# A minibinder against D-alanyl-D-alanine dipeptidase

A tyrosine on one of the target's helices offered a binder three things to grip: an aromatic ring, a hydroxyl and its own backbone. It belonged to a D-alanyl-D-alanine dipeptidase from Eubacteriales, paired here with an 81-residue minibinder.

Target sequence: MVNSRILDNPIPNMDLPEKWTENGFILSKLVLIDENMGFIIDLQYPKMNFKNTFNKCLVREELLERLKIAQSFLPEGYRFKIYDAWRPIKLQEELYEVYSSLLIEKYNLNALSDSEKEKILSGFISPPVHERDNPPVHTTGGAIDLTIVDPDGNELNMGTAFDEFSDKTHTAYFENTDEIDIKLNRRMLYNSMIKAGFTNLPTEWWHYDYGDKFWAYYNKSKTLYRGVFTKEELNL

Starting binder: VRLTPEEAREYREVLRRAIRVIRRSKRQSPIDREVIRKMRRLLRMIDRGEEISPFEYAILRIVAIQGPHYHMVKHLFGQLD

Computed backbone of the complex, before any changes:
């Protein structure tokens, strides 16, 4: 049965999350997403030239429960494909360093002070803040990057690649365009995830949060998860 | 940084477009109004032929390259004093 209501609701143009310090941390396991659970695992960073990657898809157990519910809203045969989930803080550091270097060269920022560079770059890449109570959200197990594949296993056209730096990555970008297929594909992802209790980062159509500080901001609730920074800290 | 006449023409248009992006967002928060004020100040400096800082120049270059969009404009120009 196709749930056509997930295609009918427009994606709202949301403000970015602001600083949020209301914490109510819970004990929660990081669990492996198994391919037998009906998801496709296609972690992107291990396929790139990064040193500090992690080759397993880990999320908080509550997020996994919500993800299963979200997938149940998709049309029959459609599945989520997961690009990234929990990442160690060293990968966050590496991403920041590599992409900062690329952006500094692209925009010719070498003449600026380090402080000025950071002000610019923090709008493109989350800094690797080493604060367990205010961490990069992917270090919590509460953030997930994903897309949808059709029954033939082909990714739906979302209008940009994963991790692209452009205004078209903004989740609501295509709502006011004539790109009807892209608009509906993004609605399929957005509305299925929202209906399952996730929140979206409005600048990244692929990024969803559950229990981390972005999710807590939008829900006016307490942040549930601390950062887990290293693979040695995992309790698998 | 002293802008060439060509850069001044280009960056005035970049700023005008960026201001329109914020105004058309329908949000008009106090933060949005402050960002517009900062952009208008920079626009006046360019109109008067005044030098701009390397930081202001870099922001203009980024927005010119990427095209103005709400979140980027708000973040980058919000960093100005």
């Amino acid at each position: 049965m196709v749930n056509s209501r997930i295609l009918d609701n427009p994606i709202p143009n949301m403000d970015l999350p602001e600083k949020w310090t209301e914490n109510g941390f819970i004990l929660s396991k990081l669990v492996l997403i198994d391919e037998n659970m009906g998801f496709i695992i296609d972690l992107q960073y291990p396929k790139m030239n990064f040193k500090n990657t992690f080759n397993k898809c880990l999320v908080r157990e509550e997020l996994l429960e919500r993800l299963k519910i979200a997938q149940s809203f998709l049309p029959e045969g459609y599945r989520f494909k997961i690009y990234d989930a929990w990442r160690p803080i060293k990968l966050q550091e590496e991403l920041y360093e590599v992409y900062s270097s690329l952006l500094i060269e692209k925009y010719n920022l070498n003449a600026l002070s380090d402080s000025e560079k950071e002000k610019i770059l923090s709008g493109f890449i989350s800094p690797p803040v080493h604060e367990r109570d205010n961490p990069p959200v992917h270090t919590t197990g509460g953030a997930i990057d994903l897309t949808i594949v059709d029954p033939d296993g082909n990714e739906l056209n979302m209008g940009t690649a994963f991790d692209e730096f452009s205004d078209k990555t903004h989740t609501a970008y295509f709502e006011n365009t004539d790109e009807i297929d892209i608009k509906l594909n993004r609605r399929m992802l957005y509305n299925s995830m929202i209906k399952a209790g996730f929140t979206n980062l409005p600048t990244e159509w692929w990024h969803y949060d559950y229990g981390d500080k972005f999710w807590a901001y939008y829900n006016k609730s307490k942040t549930l998860y601390r950062g887990v920074f290293t693979k040695e800290e995992l309790n698998l | 940084v002293r802008l060439t006449p060509e850069e001044a023409r280009e960056y005035r248009e970049v700023l005008r477009r960026a201001i329109r992006v914020i105004r058309r967002s329908k949000r008009q928060s106090p933060i949005d109004r402050e960002v517009i004020r900062k952009m208008r100040r920079l626009l006046r400096m360019i109109d008067r032929g005044e030098e701009i800082s390397p930081f202001e120049y870099a922001i203009l270059r980024i927005v010119a390259i990427q095209g103005p969009h709400y979140h980027m404009v708000k973040h980058l120009f919000g960093q100005l004093d």

That tyrosine, Y107, met the binder's third helix, as did the target's L112, E116, K119 and I120. The binder's fourth helix touched target residues from D15 and L16 to G123, H170 and T203, while a binder loop brought R27 to N13 and D15.

Every structure and every effect on binding described here was a computational judgment, and none was measured. Each design was built on and compared with the best one so far, called the template.

## The arginine loop and the helical face

R27→V + A58→P gave a binder predicted to be far looser than the template. No reliable pose emerged. Valine could not keep R27's salt bridge to target D15, and proline may have distorted helix 3, where A58 had grazed target L109, L112 and I120. Either could have been responsible.

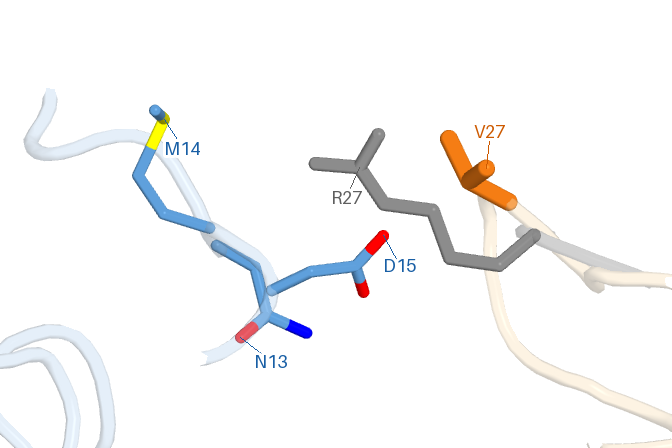
R27→V, laid onto the earlier pose, with the old side chain gray, the new one orange and target N13, M14 and D15 blue. Each close-up shows one of several predicted models, with close polar atoms joined by dashes; the text goes by what most predictions agree on, which may be fewer bonds.

For R27→E + R61→Y + I62→L + H71→F, predicted affinity was severely compromised. Again the binder could not be placed with confidence. Besides R27's salt bridge, the edits put at risk R61's hydrogen bond to the target's Y107 backbone, I62's packing against Y107 and I120, and H71's seat among D15, L16, H170 and T203.

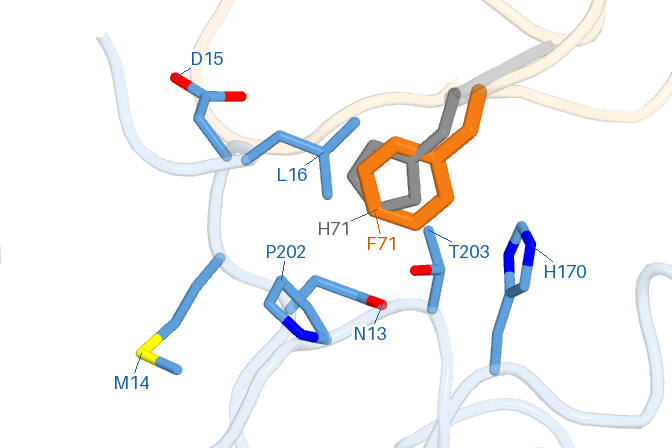
H71→F among target D15, L16, H170 and T203.

With R27→Q + I59→K + R61→E + H69→R in place, modelled binding fell. Binder Q27 kept the hydrogen bond to the target's N13 backbone but lost the salt bridge, E61 let go of Y107, and K59 only grazed I120, as isoleucine had. In the loop before helix 4, R69 exchanged a hydrogen bond to target H170 for a salt bridge to D167, apparently too little compensation.

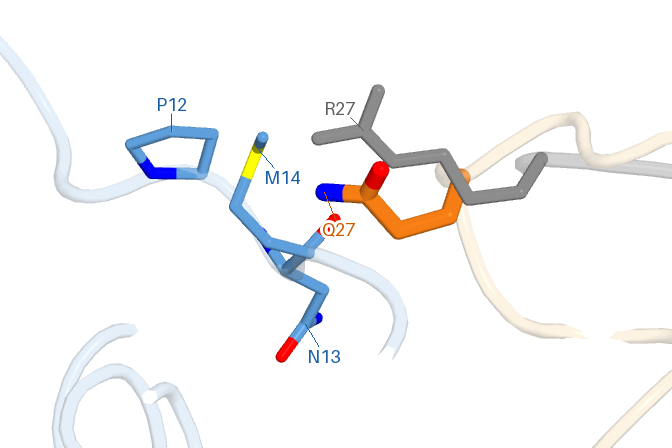
R27→Q near target P12, N13 and M14, with the old binder laid onto the new pose.

## The fourth helix and its approach

In silico, I31→R + Q66→M + H75→F left affinity about where it was. Position 31, on helix 2, lost a marginal contact with target E18. Binder M66 gave up glutamine's hydrogen bond to Y107 and lay against target F124 and D167, while F75 replaced histidine's backbone hydrogen bonds with packing on I120 and G123. New packing may have balanced lost polar contacts. The starting binder remained the template.

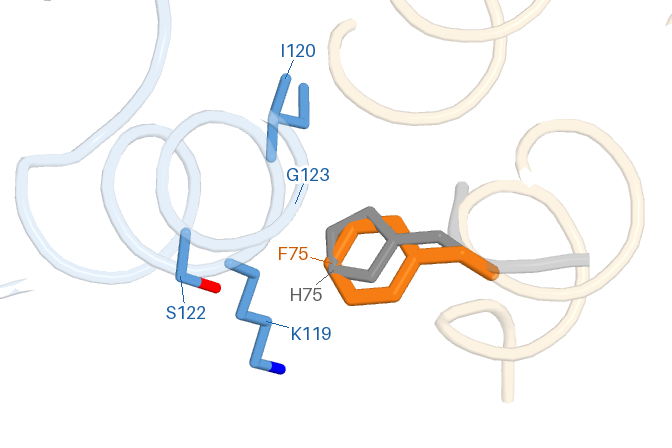
H75→F beside target K119, I120, S122 and G123.

When the binder took on I65→S + H69→W + H71→Y, its predicted engagement was enhanced. Binder Y71 hydrogen-bonded to target N13 and the M14 backbone and reached P202, while retaining H170 and T203. W69 covered target D167 and H170 without histidine's hydrogen bond, and S65 largely withdrew from Y107. The larger rings plausibly supplied the gain, though no edit was isolated. All three entered the template.

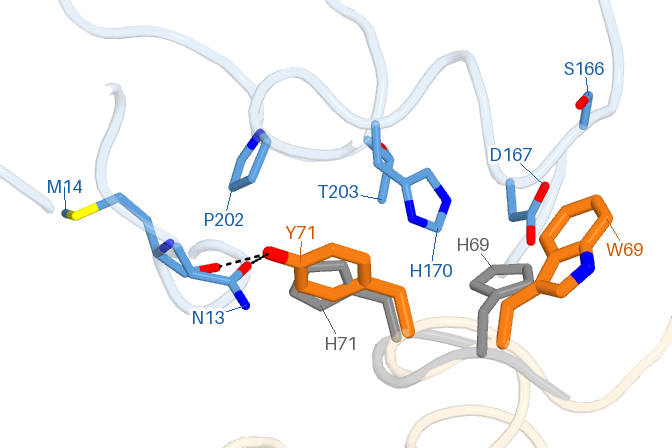
H71→Y and H69→W with target N13, M14, D167, H170 and P202.

M72→K + K74→M + L76→Q made a binder that was probably much looser, by computation. The pose shifted. Binder K72, replacing a methionine that had brushed target F124, took over K74's salt bridge to D15. M74 settled on target I120, which Q76 left for L16, and R27 lost its polar contacts. Rearranging the charged and nonpolar side chains of helix 4 seemed to have changed how it faced the target.

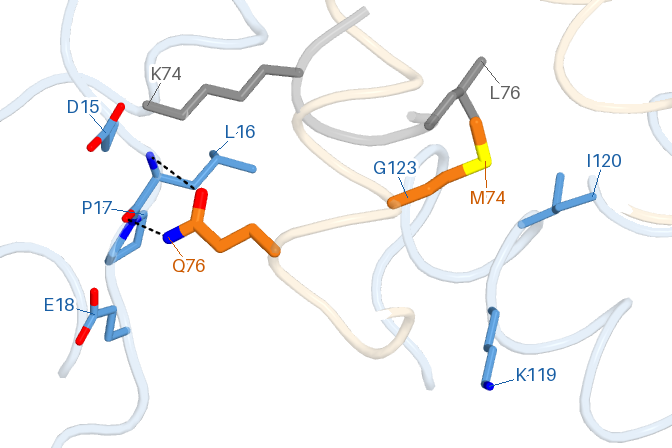
L76→Q and K74→M near target D15, L16 and I120, with the old binder laid onto the new pose.

The affinity predicted for S65→I + H75→F was improved. The restored isoleucine again rested on target Y107. Binder F75 gave up hydrogen bonds to lie across target K119, I120 and G123, where glycine's lack of a side chain would leave room for a ring. Elsewhere, binder A58 closed onto L112 and Q79 bonded to the K119 backbone. Both edits were kept, their separate shares unknown.

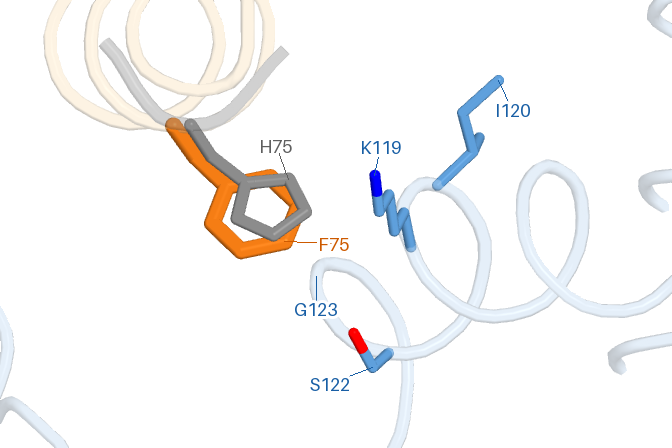
H75→F against target K119, I120, S122 and G123.

## Around the target's aspartates and histidine

With W69→Q + K74→S in place, computed binding fell sharply. In this template, binder W69 lay on target F165, S166 and D167, whereas glutamine contacted D167, H170 and Y173. Serine lost K74's salt bridge to target D15, and binder Q79 released K119. Both the missing ring and the missing charge could have contributed.

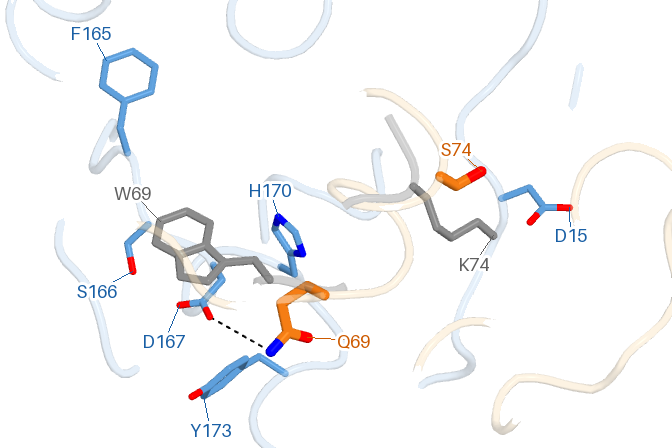
W69→Q and K74→S with target D15, F165, D167, H170 and Y173.

In silico, R27→G + A58→G lowered affinity greatly. Binder G27 held neither N13 nor D15 of the target, and G58 lost alanine's contact with L112. Glycine also adds flexibility and tends to destabilize helices, so the cost may have gone beyond the missing contacts.

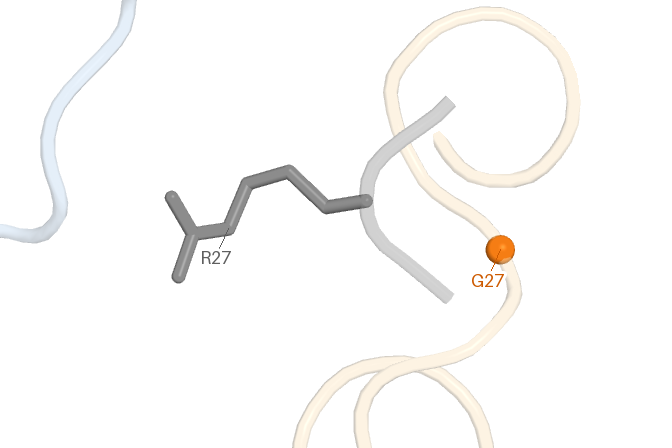
R27→G, with the old binder laid onto the new pose and no target residue near enough to draw.

Given R27→K + Y71→N + L76→M + Q79→A, the binder's expected engagement was badly impaired. K27 kept the salt bridge to target D15 but not the bond to N13. N71 hydrogen-bonded to the target's M14 backbone and H170 but left P202 and T203, and A79 scarcely reached K119. Although M76 added target F124 to its contact with I120, the scattered losses apparently outweighed the gains.

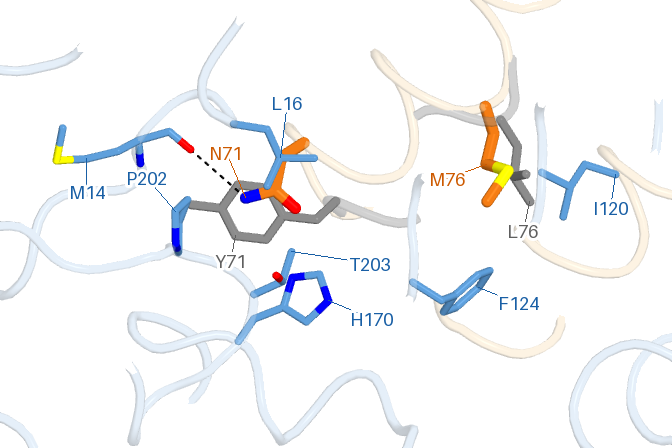
Y71→N and L76→M with target M14, L16, I120, F124 and H170.

W69→Q alone yielded a binder predicted to be looser than the template. Glutamine kept target D167 and hydrogen-bonded to H170 but left F165 and S166, and binder R61, Y71 and F75 also lost contacts. Tryptophan seemed the better fit in this setting. The drop was smaller than with K74→S included, suggesting that the lysine's salt bridge mattered too.

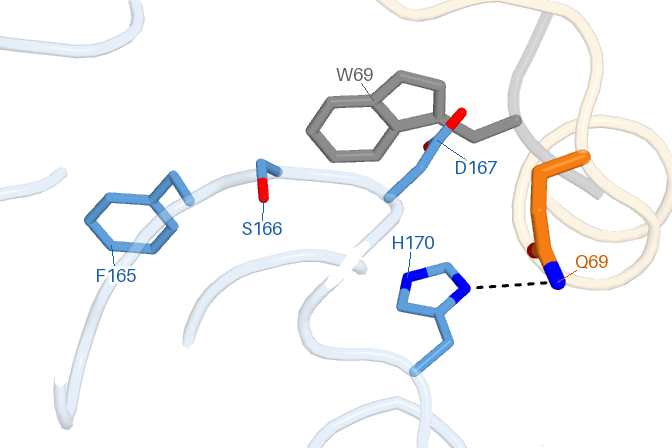
W69→Q beside target F165, S166, D167 and H170.

For R27→E + Y71→F, predicted affinity was essentially unaltered. Binder E27 made no lasting contact, while F71 filled much the same site as tyrosine, among target M14, L16, H170, P202 and T203, without the hydrogen bond. Unless the edits offset each other, neither the arginine nor the hydroxyl was essential, which cast suspicion on the edits that had accompanied earlier R27 replacements. The template stayed as it was.

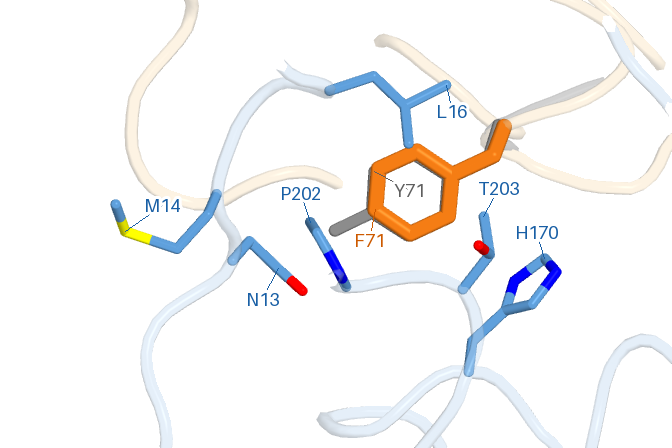
Y71→F among target M14, L16, H170, P202 and T203.

Once the binder took on S25→M + S53→T + Q66→M + Y71→A, its modelled engagement was enhanced. In the binder's loops, M25 found target N13, and T53 remained out of contact. M66 moved from target Y107 and F165 to F124, and A71 gave up tyrosine's site and touched D15. Binder Y70 now packed against M14 and D15, and W69 shifted from D167 toward Y173, while R27 lost its salt bridge. The smaller residue at 71 may have let its neighbors repack, but the credit could not be divided. All four edits were carried forward.

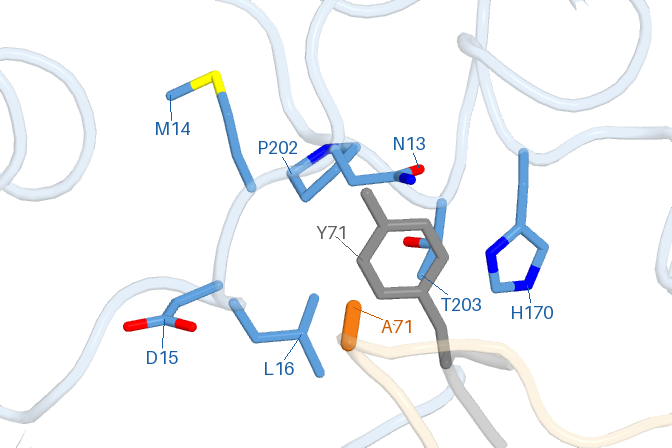
Y71→A with target M14, D15, L16, H170, P202 and T203.

## The third helix and the loop beyond it

With F55→Y + I65→E + M72→L in place, predicted binding dropped steeply. Binder Y55 kept phenylalanine's partners, and E65 stayed on target Y107 while adding a salt bridge to K106. L72, however, merely brushed target F124, where methionine had by now spanned F124, H170 and T203. That lost packing was a plausible cause, as was the cost of partly burying new polar groups.

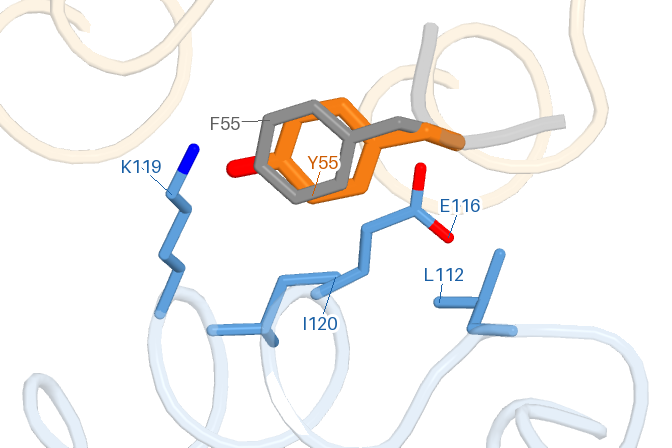
F55→Y against target L112, E116, K119 and I120.

In silico, F55→A on its own cut affinity severely. The ring had lain against target L112, E116, K119 and I120, whereas alanine only skimmed the first two. This single edit pointed to F55 as a hydrophobic anchor for helix 3.

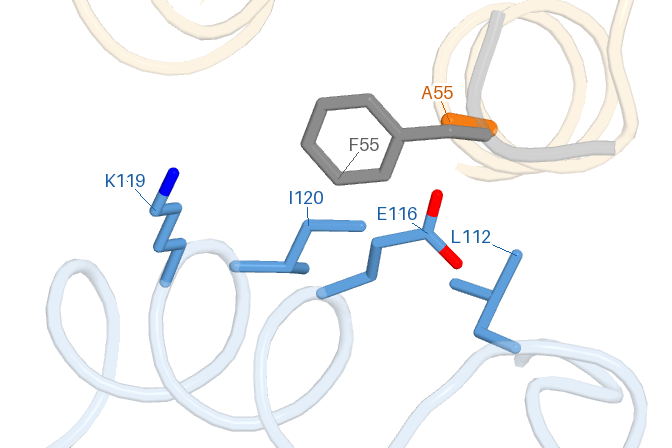
F55→A against target L112, E116, K119 and I120.

When the current template took on W69→Q, its predicted engagement was enhanced, and the edit was kept. Here the tryptophan had rested on target H170, A172 and Y173, so it had no contacts with F165 or S166 to lose. Glutamine packed against D167, H170 and Y173, and binder Y70, A71 and M72 gained target N13, P202 and G123, respectively. An edit that had been costly earlier may now have let the repacked helix 4 settle closer.

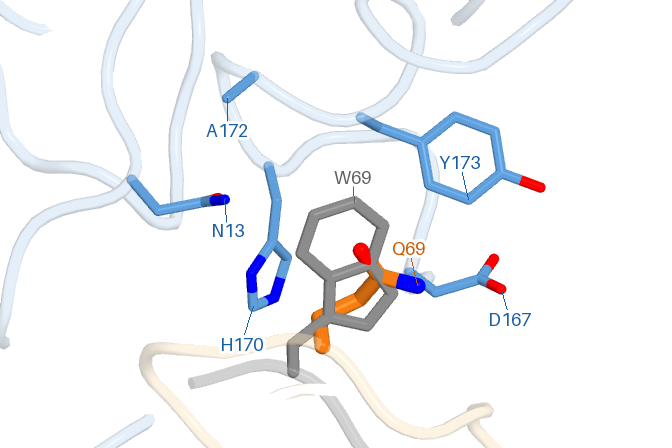
W69→Q with target D167, H170, A172 and Y173.

## The interface as a whole

That design was the best overall, with a confidently modelled interface and predicted binding far better than at the start. It carried S25→M + S53→T + Q66→M + H69→Q + H71→A + H75→F.

Final binder: VRLTPEEAREYREVLRRAIRVIRRMKRQSPIDREVIRKMRRLLRMIDRGEEITPFEYAILRIVAIMGPQYAMVKFLFGQLD

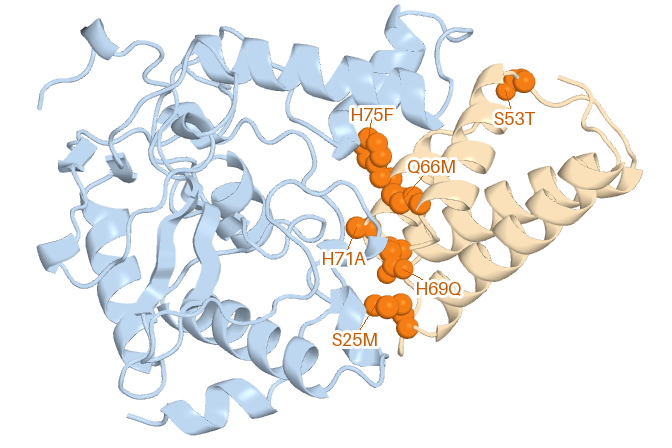
The final complex, with the target pale blue, the binder pale orange and side chains that differ from the start as orange spheres.

The predictions favored a largely nonpolar binder face against the target's helices. The clearest requirement was the ring of binder F55, on target L112 and I120. Less direct evidence, from combined edits, supported binder A58 beside L112, I62 and I65 on Y107, M66 and M72 on F124, F75 over G123 and L76 on I120. Around that core, the favored design kept polar links from binder K74 and Y70 to target D15, and from R61 and Q79 to the backbones of Y107 and K119.

The preferences at binder positions 69 and 71 depended on context: tryptophan at 69 was favored in the template carrying Y71, and glutamine in the one carrying A71 and its companion edits. R27's salt bridge appeared dispensable. The predictions disfavored shrinking F55, as well as designs that put proline or glycine at 58, removed the charge at 74, or scrambled the pattern of charged and nonpolar residues along helix 4.